The target was a C_GCAxxG_C_C family protein from Eubacteriales, possibly a single domain of it. The site was a patch of helices and loops that offered aromatic and aliphatic side chains, a few charges and exposed backbone.

Target sequence: MLKDVAKKYYLNGYNCAEAMLYAGDEYYQLGLDKSIFKVMAGFGGGVNTEDLCGVVSGSVALLGVLFVEKNAYGSEHIKELTKEFIEAFKKTKGSMNCKELKDQYRDEKEKCSCVVESGAAVLEEIIKGFQKTKETTM

The binder was a nanobody of 117 residues, which began as: QVQLQESGGGLVQPGGSLRLSCAASGSNLRRYVRGWYRQAPGKQRELVAAIDLGGDTEYADSVKGRFTISRDNAKNTVYLQMNSLKPEDTAVYYCTALPLATRKLYWGQGTQVTVSS

Here is the predicted structure of the unmutated complex.
Amino acid sequence: MLKDVAKKYYLNGYNCAEAMLYAGDEYYQLGLDKSIFKVMAGFGGGVNTEDLCGVVSGSVALLGVLFVEKNAYGSEHIKELTKEFIEAFKKTKGSMNCKELKDQYRDEKEKCSCVVESGAAVLEEIIKGFQKTKETTM
Amino acid sequence: QVQLQESGGGLVQPGGSLRLSCAASGSNLRRYVRGWYRQAPGKQRELVAAIDLGGDTEYADSVKGRFTISRDNAKNTVYLQMNSLKPEDTAVYYCTALPLATRKLYWGQGTQVTVSS
């Protein structure tokens, strides 16, 4: 499951934003260039200001990798899928704010791994649902 | 562009087995849903099996328990193991690939499977 791979990275030296993208790369066998992961480094710690949760930014980055071919405005689904993830994540965890999530969920031993697992589970469900062929008509 | 090449079709007796293969070239298909459709004479094409990026599978009710789809991303190849074949499985089988970004379905050229005494 994506959540198990994301937790593995998160607890082994990667911030939550990095963990989401590394997990997606491994779980979906994407073969991403190493330079793309460096992009996520600054998003940890809620952009280092305890603002936007790194699980959110990392998840949105993975959606971009999967669903954008050329650019954002030429990609039919990225806007809707991003909104769907954000709504589901907020429903599940109650916030996108790093400080609020830390206050509610941070564990002494496992840090914010429960937030990482929840975000990865929501993200995988959305990606799986989008891959259903729901009567692909010719 | 993406090119899909089926192999492994042929003539088989009822109750027999075949394994279809579909090699892809022109692009890496890791971010594609891979699948198989079939078309019997005089009928519309129908989904037989699909496998997504996470390895989750879908099957037509008529083939559940008899057919198994699998993928090998390192070889850019998808397989259909067909067991307990019946005459009604006789069709041209098409390999497919569905990119998540565009959702424009790619088709192979097809391979004939005939189940007959």

Numbering runs sequentially along each chain rather than by an antibody scheme, and residues belong to the nanobody unless marked as the target's. All structures were computed, and so was every verdict on whether a substitution helped, hurt or left binding alone; nothing was measured.

In the starting model, R30 and R31 of CDR1 hydrogen-bonded to the backbone of target Q29 and V65, respectively. In CDR2, L53 lay against target Y28 and Q131, and D56 paired with target K128. CDR3 covered target F67, E69, H77, F130 and Q131. Each trial was compared with the reference, the best design up to that point, which at first was this one.

Trial 1, L53Y in CDR2, came out behind in the prediction. The leucine had packed against target Y28 and Q131 while its backbone hydrogen-bonded to that glutamine. With tyrosine, the nanobody could not be placed reliably, perhaps because the ring was too bulky for the space.

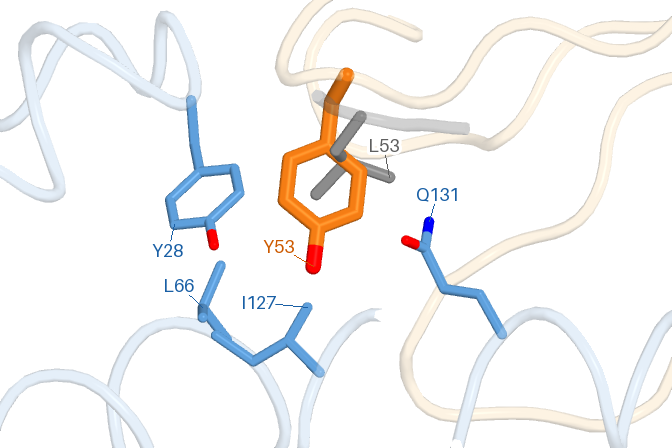
L53Y is shown near target Y28, L66, I127 and Q131, with the old side chain gray, the new one orange and target residues blue. These views use one predicted model apiece and draw its polar contacts as dashes; some don't hold up in repeat predictions, and the text doesn't count them.

Trial 2 combined G54I in CDR2 with R103Q in CDR3 and was predicted to improve binding greatly. Glycine had only grazed target Y27 and Y28, whereas isoleucine packed against both. Glutamine kept what arginine had done, touching target H77 and F130 and hydrogen-bonding to the latter's backbone. The pose also shifted: framework Y37 and R45 gained bonds to the backbone of target K134 and T137, while R31 left target L30 and W107 left target M138. Covering the tyrosines was a plausible benefit, but neither substitution was tested alone. Both entered the reference.

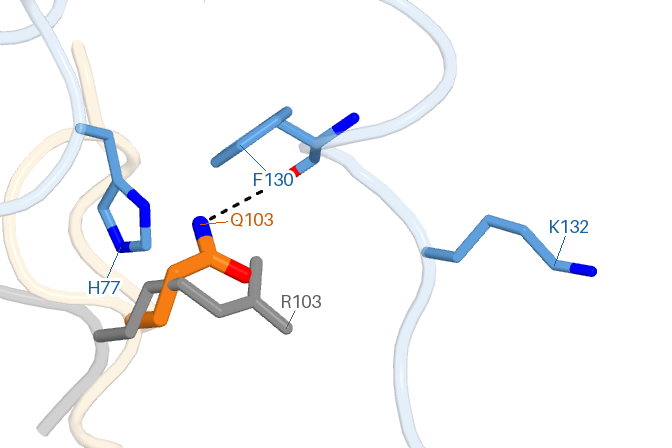
R103Q is shown with target H77, F130 and K132.

In trial 3, Q103V in CDR3 fell far behind in the prediction. Glutamine had offered both packing and a hydrogen bond at target F130, and the valine variant found no convincing pose. A short, branched side chain with no polar tip probably could not do that double job.

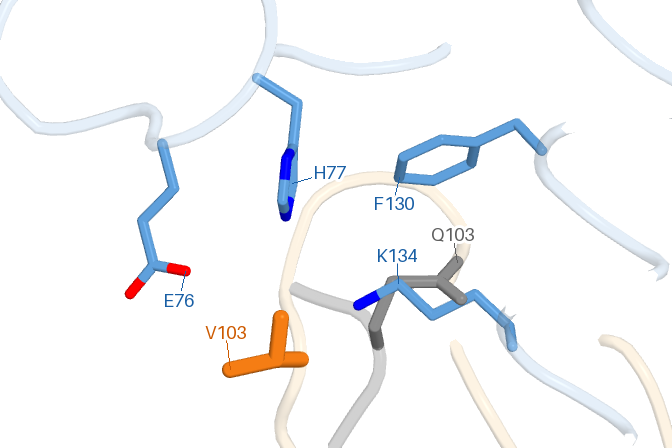
Q103V is shown among target E76, H77, F130 and K134.

Trial 4 made L53M in CDR2, which was predicted to impair binding severely. In the reference, leucine rested on target Y28 and Q131, with its backbone bonded to target Q29 and Q131. Methionine left the docking uncertain. Since it is also hydrophobic and similar in size, leucine's branched shape seemed to matter.

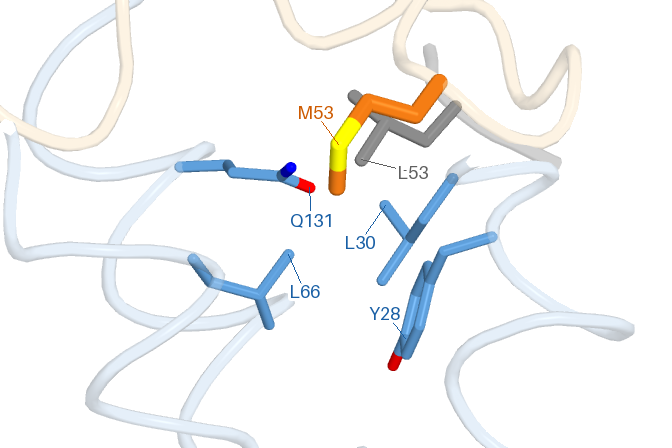
L53M is shown with target Y28, L30, L66 and Q131.

Trial 5 paired P99R with Q103R, both in CDR3, and the prediction put it behind the reference. Where proline had hardly reached target E69, R99 formed a salt bridge. R103 bonded to the backbone of target K132 as well as F130, but no longer packed against target H77. Elsewhere, Y37 lost its hold on target K134 and T137, and R31 replaced R30 against target L30. The losses, or removal of a loop-stiffening proline, may have outweighed the new polar contacts.

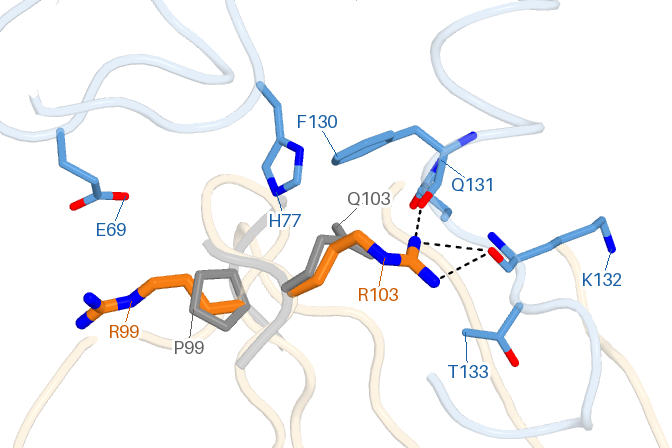
P99R and Q103R are shown with target E69, H77, F130 and K132.

With L53V in CDR2, trial 6 came out far behind in the prediction. No dependable arrangement replaced leucine's packing on target Y28 and Q131. Valine is a carbon shorter and branches next to the backbone, so it may have failed to reach the same surface.

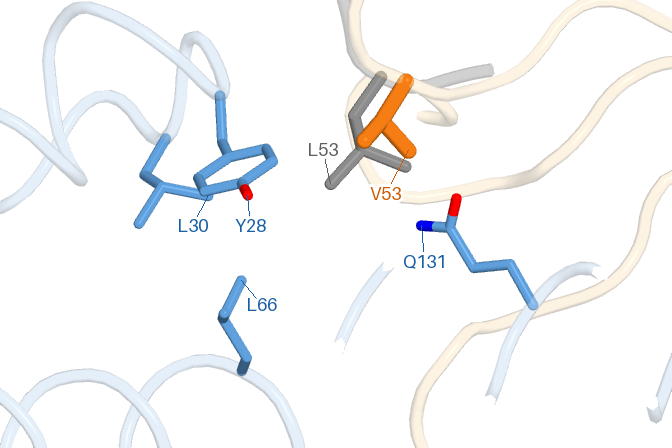
L53V is shown beside target Y28, L30, L66 and Q131.

Trial 7, L98R in CDR3, came out ahead in the prediction. Leucine had merely brushed target K132 and T133, but arginine hydrogen-bonded to the backbone of target F130, Q131 and K132. A target helix ends here, and helix ends of this kind expose carbonyl oxygens that suit a positively charged donor, which probably explained the gain. E58 also picked up a bond to the backbone of target T133, while framework Y37, R45 and L47 gave up bonds to target K134, T137 and E135. R98 was carried forward.

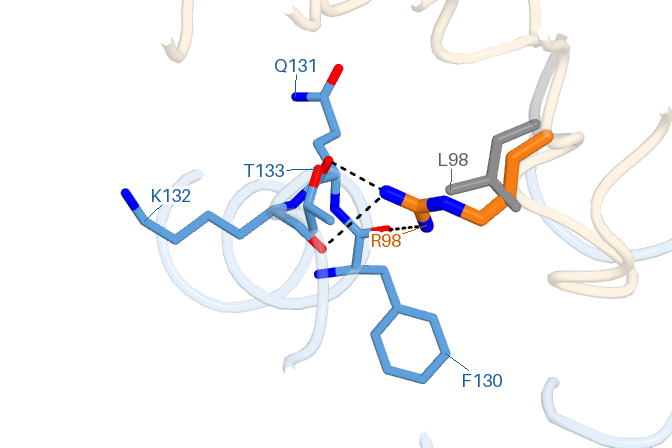
L98R is shown with target F130, Q131, K132 and T133.

Trial 8 brought together D52N in CDR2 and T102N in CDR3, a pair predicted to impair binding. N52 lay against target Q131 as the aspartate had, and N102 traded threonine's packing on target E69 for a hydrogen bond. Next door, however, Q103 lost its bond to the backbone of target F130. That loss, or the removal of a negative charge near target K128, could have been responsible; the trial did not separate them.

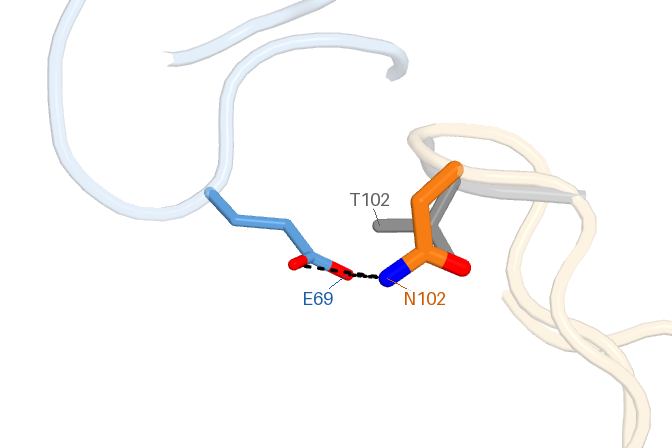
T102N is shown next to target E69.

In trial 9, I54N in CDR2 was predicted to improve binding. Asparagine preserved isoleucine's packing against target Y27 and Y28 and added hydrogen bonds to target Y27 and Q131. Framework N73 gained a bond to target Q29 as the L53 backbone lost one. Tyrosine and glutamine both carry polar groups, so a compact amide apparently served this surface better than a hydrocarbon. This design became the reference.

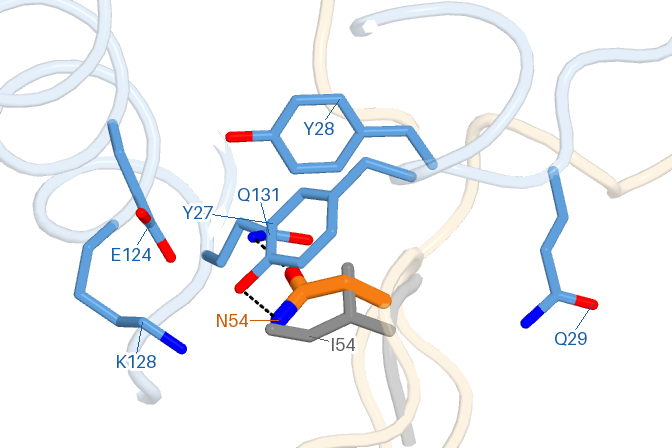
I54N is shown with target Y27, Y28, Q29 and Q131.

Trial 10 introduced R98E and T102Y in CDR3 and finished far behind in the prediction. R98 had bonded to the backbone of target F130 through K132, and T102 had leaned on target E69; the variant had no trustworthy pose. Glutamate cannot donate those bonds and would be expected to repel carbonyl oxygens, although the bulky tyrosine may have contributed too.

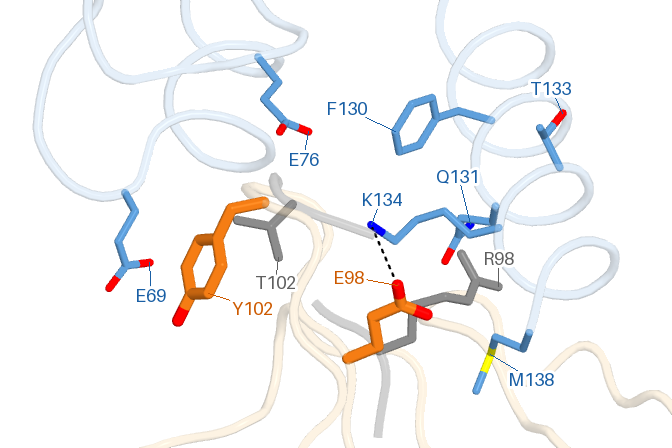
R98E and T102Y are shown with target E69, F130, Q131 and T133.

For trial 11, R31G in CDR1 with L100V in CDR3, the prediction was a large impairment of binding. R31 had bonded to the backbone of target V65, and L100 had nestled among target L66, F67, F130 and Q131. With one side chain removed and the other shortened, the complex could not be modelled with confidence. Either loss might have been enough.

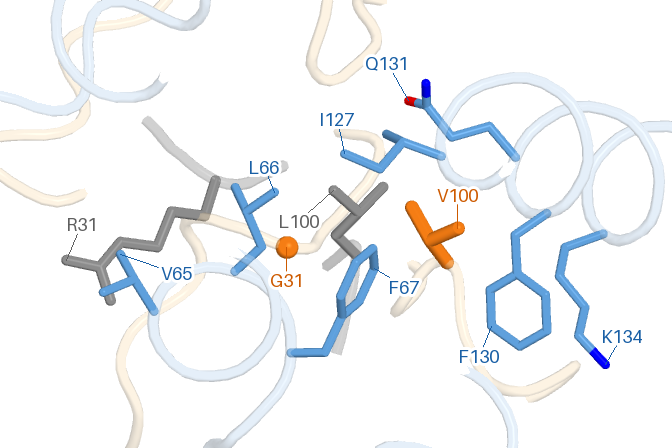
R31G and L100V are shown with target V65, L66, F67, F130 and Q131.

Trial 12, Q103N in CDR3, was predicted to impair binding sharply. Glutamine had packed against target F130 and bonded to its backbone, whereas asparagine only skimmed target H77. The salt bridges from D52 and D56 to target K128 also went, as did the contact of T102 with target E69. The amide was the same but one methylene closer to the backbone, which pointed to reach as the requirement.

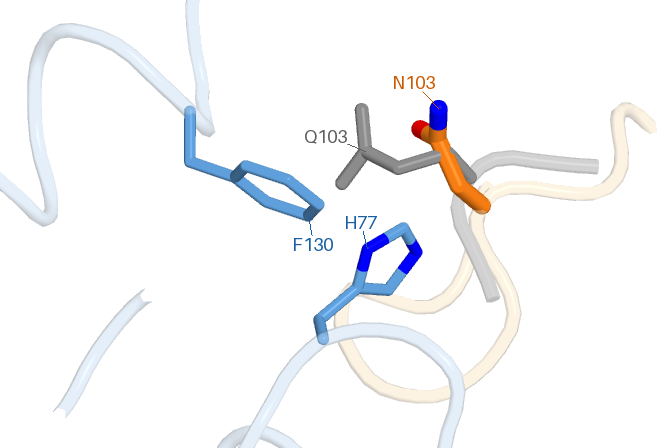
Q103N is shown with target H77 and F130.

N54Y in CDR2 put trial 13 far behind in the prediction. Asparagine had fitted against target Y27 and Y28 with bonds to target Y27 and Q131, but tyrosine gave no credible docking. A position that had accommodated isoleucine and asparagine probably lacked room for an aromatic ring.

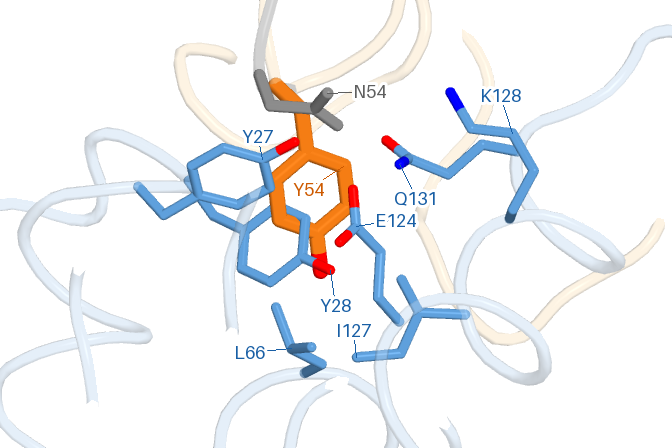
N54Y is laid onto the earlier design's pose, near target Y27, Y28, K128 and Q131.

Trial 14 tested L53E in CDR2, and predicted binding was badly impaired. Leucine's contacts with target Y28 and Q131 gave way to an unresolved interface. Burying a carboxylate against a largely nonpolar surface would cost it its water with little in return, a likely reason for the result.

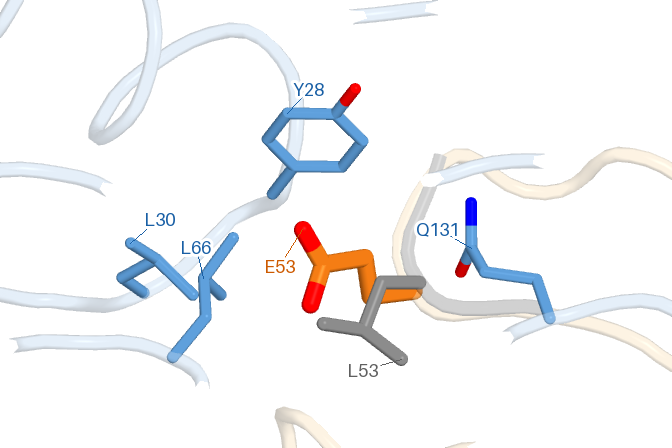
L53E is laid onto the earlier design's pose, near target Y28, L30, L66 and Q131.

Trial 15, L53D in CDR2, also came out far behind in the prediction. Again no reliable pose emerged once leucine was taken from target Y28 and Q131. Aspartate presumably combined the penalty of a charge with less surface for packing.

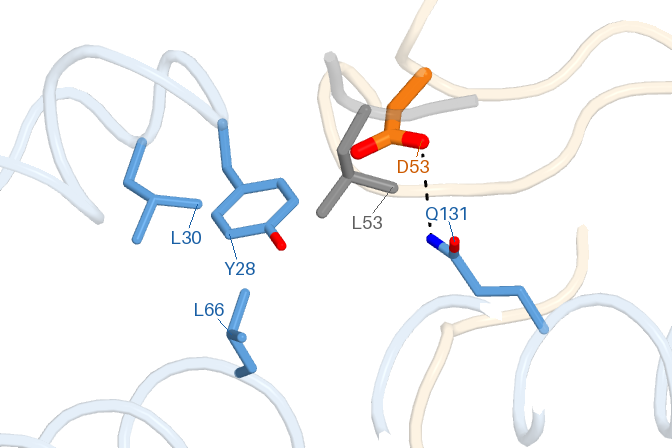
L53D is shown among target Y28, L30, L66 and Q131.

Trial 16 joined R30K in CDR1 to E58L in CDR2 and was predicted to impair binding greatly. Lysine lost arginine's bond to the backbone of target Q29 and made only glancing contact with that loop. E58 had packed against target K132 and T133 and bonded to both the backbone and side chain of the threonine; leucine, unable to make such bonds, lay on target E135 instead. R98 gained a salt bridge to target E135, but L47 left target T133 and both bridges to target K128 disappeared. Each substitution removed hydrogen bonding, so neither could be singled out.

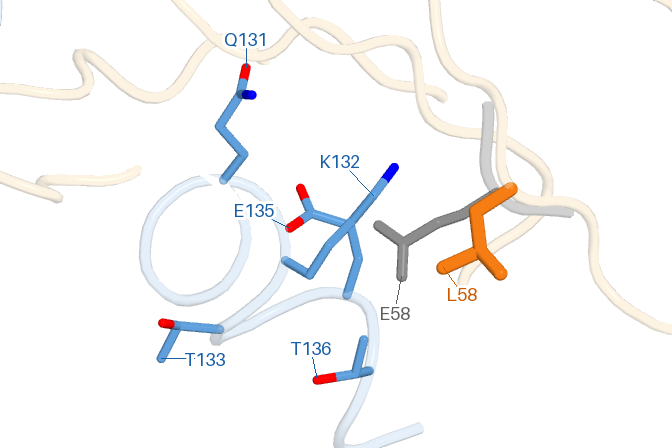
E58L is shown with target K132, T133 and E135.

In trial 17, D56K in CDR2 came out behind in the prediction. Aspartate had formed a salt bridge with target K128, while lysine found no lasting partner. D52 lost its bridge to the same residue, although the L53 backbone regained a bond to target Q29. Replacing an attraction with like charges was the simplest explanation.

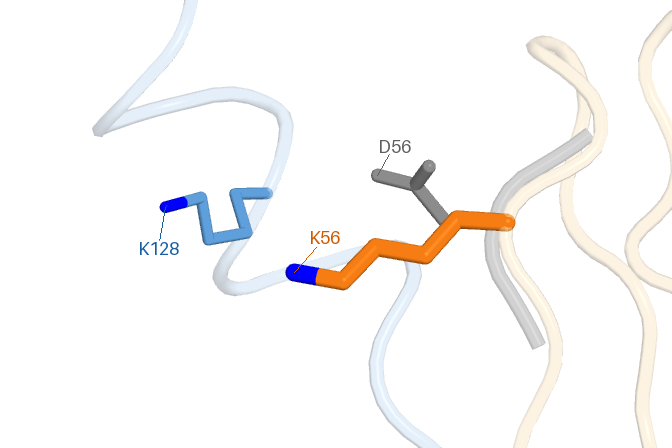
D56K is shown beside target K128.

Trial 18, L100G in CDR3, was predicted to impair binding heavily. Leucine had contacted target L66, F67, F130 and Q131, and without it the nanobody had no well-defined placement. Glycine probably left that hydrophobic patch uncovered and may also have loosened the loop.

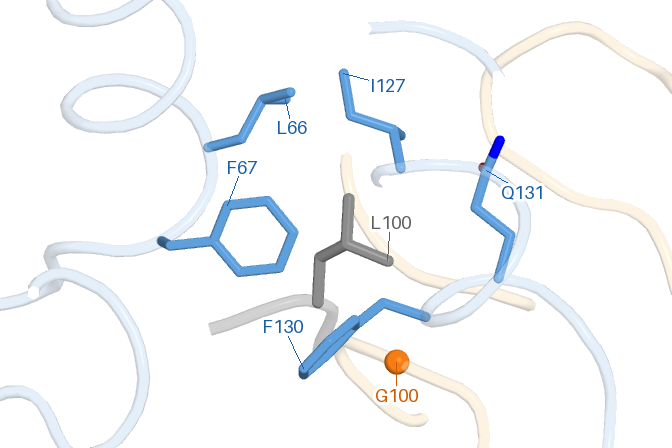
L100G is laid onto the earlier design's pose, near target L66, F67, F130 and Q131.

The best design overall was that of trial 9, which differed from the start by G54N, L98R and R103Q. It came out far ahead of the start in the prediction, and its interface was modelled with moderate confidence.

Final sequence: QVQLQESGGGLVQPGGSLRLSCAASGSNLRRYVRGWYRQAPGKQRELVAAIDLNGDTEYADSVKGRFTISRDNAKNTVYLQMNSLKPEDTAVYYCTARPLATQKLYWGQGTQVTVSS

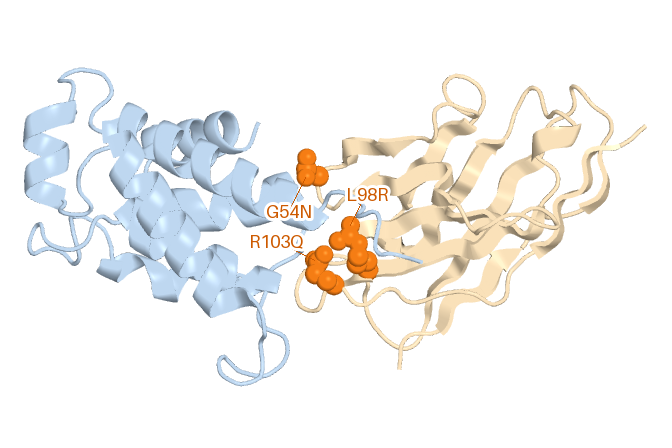
The whole final complex is shown with the target pale blue, the nanobody pale orange and the side chains that differ from the start as orange spheres.

Taken together, the predictions favored two leucines surrounded by well-placed polar groups. L53 sat on target Y28 and Q131, and aromatic, flexible, shorter and acidic replacements all fell behind. L100 covered target L66, F67 and F130, where glycine was strongly disfavored. At position 54, a small amide that both packed and hydrogen-bonded beside target Y27 did better than isoleucine and far better than tyrosine.

At the helix end around target F130 to K132, the predictions favored long hydrogen-bond donors that reached the backbone: arginine at 98, and glutamine rather than asparagine or valine at 103. They also favored an acid over lysine at 56, facing target K128. R30, R31, D52 and E58 made polar contacts that seemed worth keeping, though each was changed only alongside another residue. The changes to avoid, by these predictions, were reshaping the leucines, crowding position 54, shortening the donors and reversing charges that already suited the target.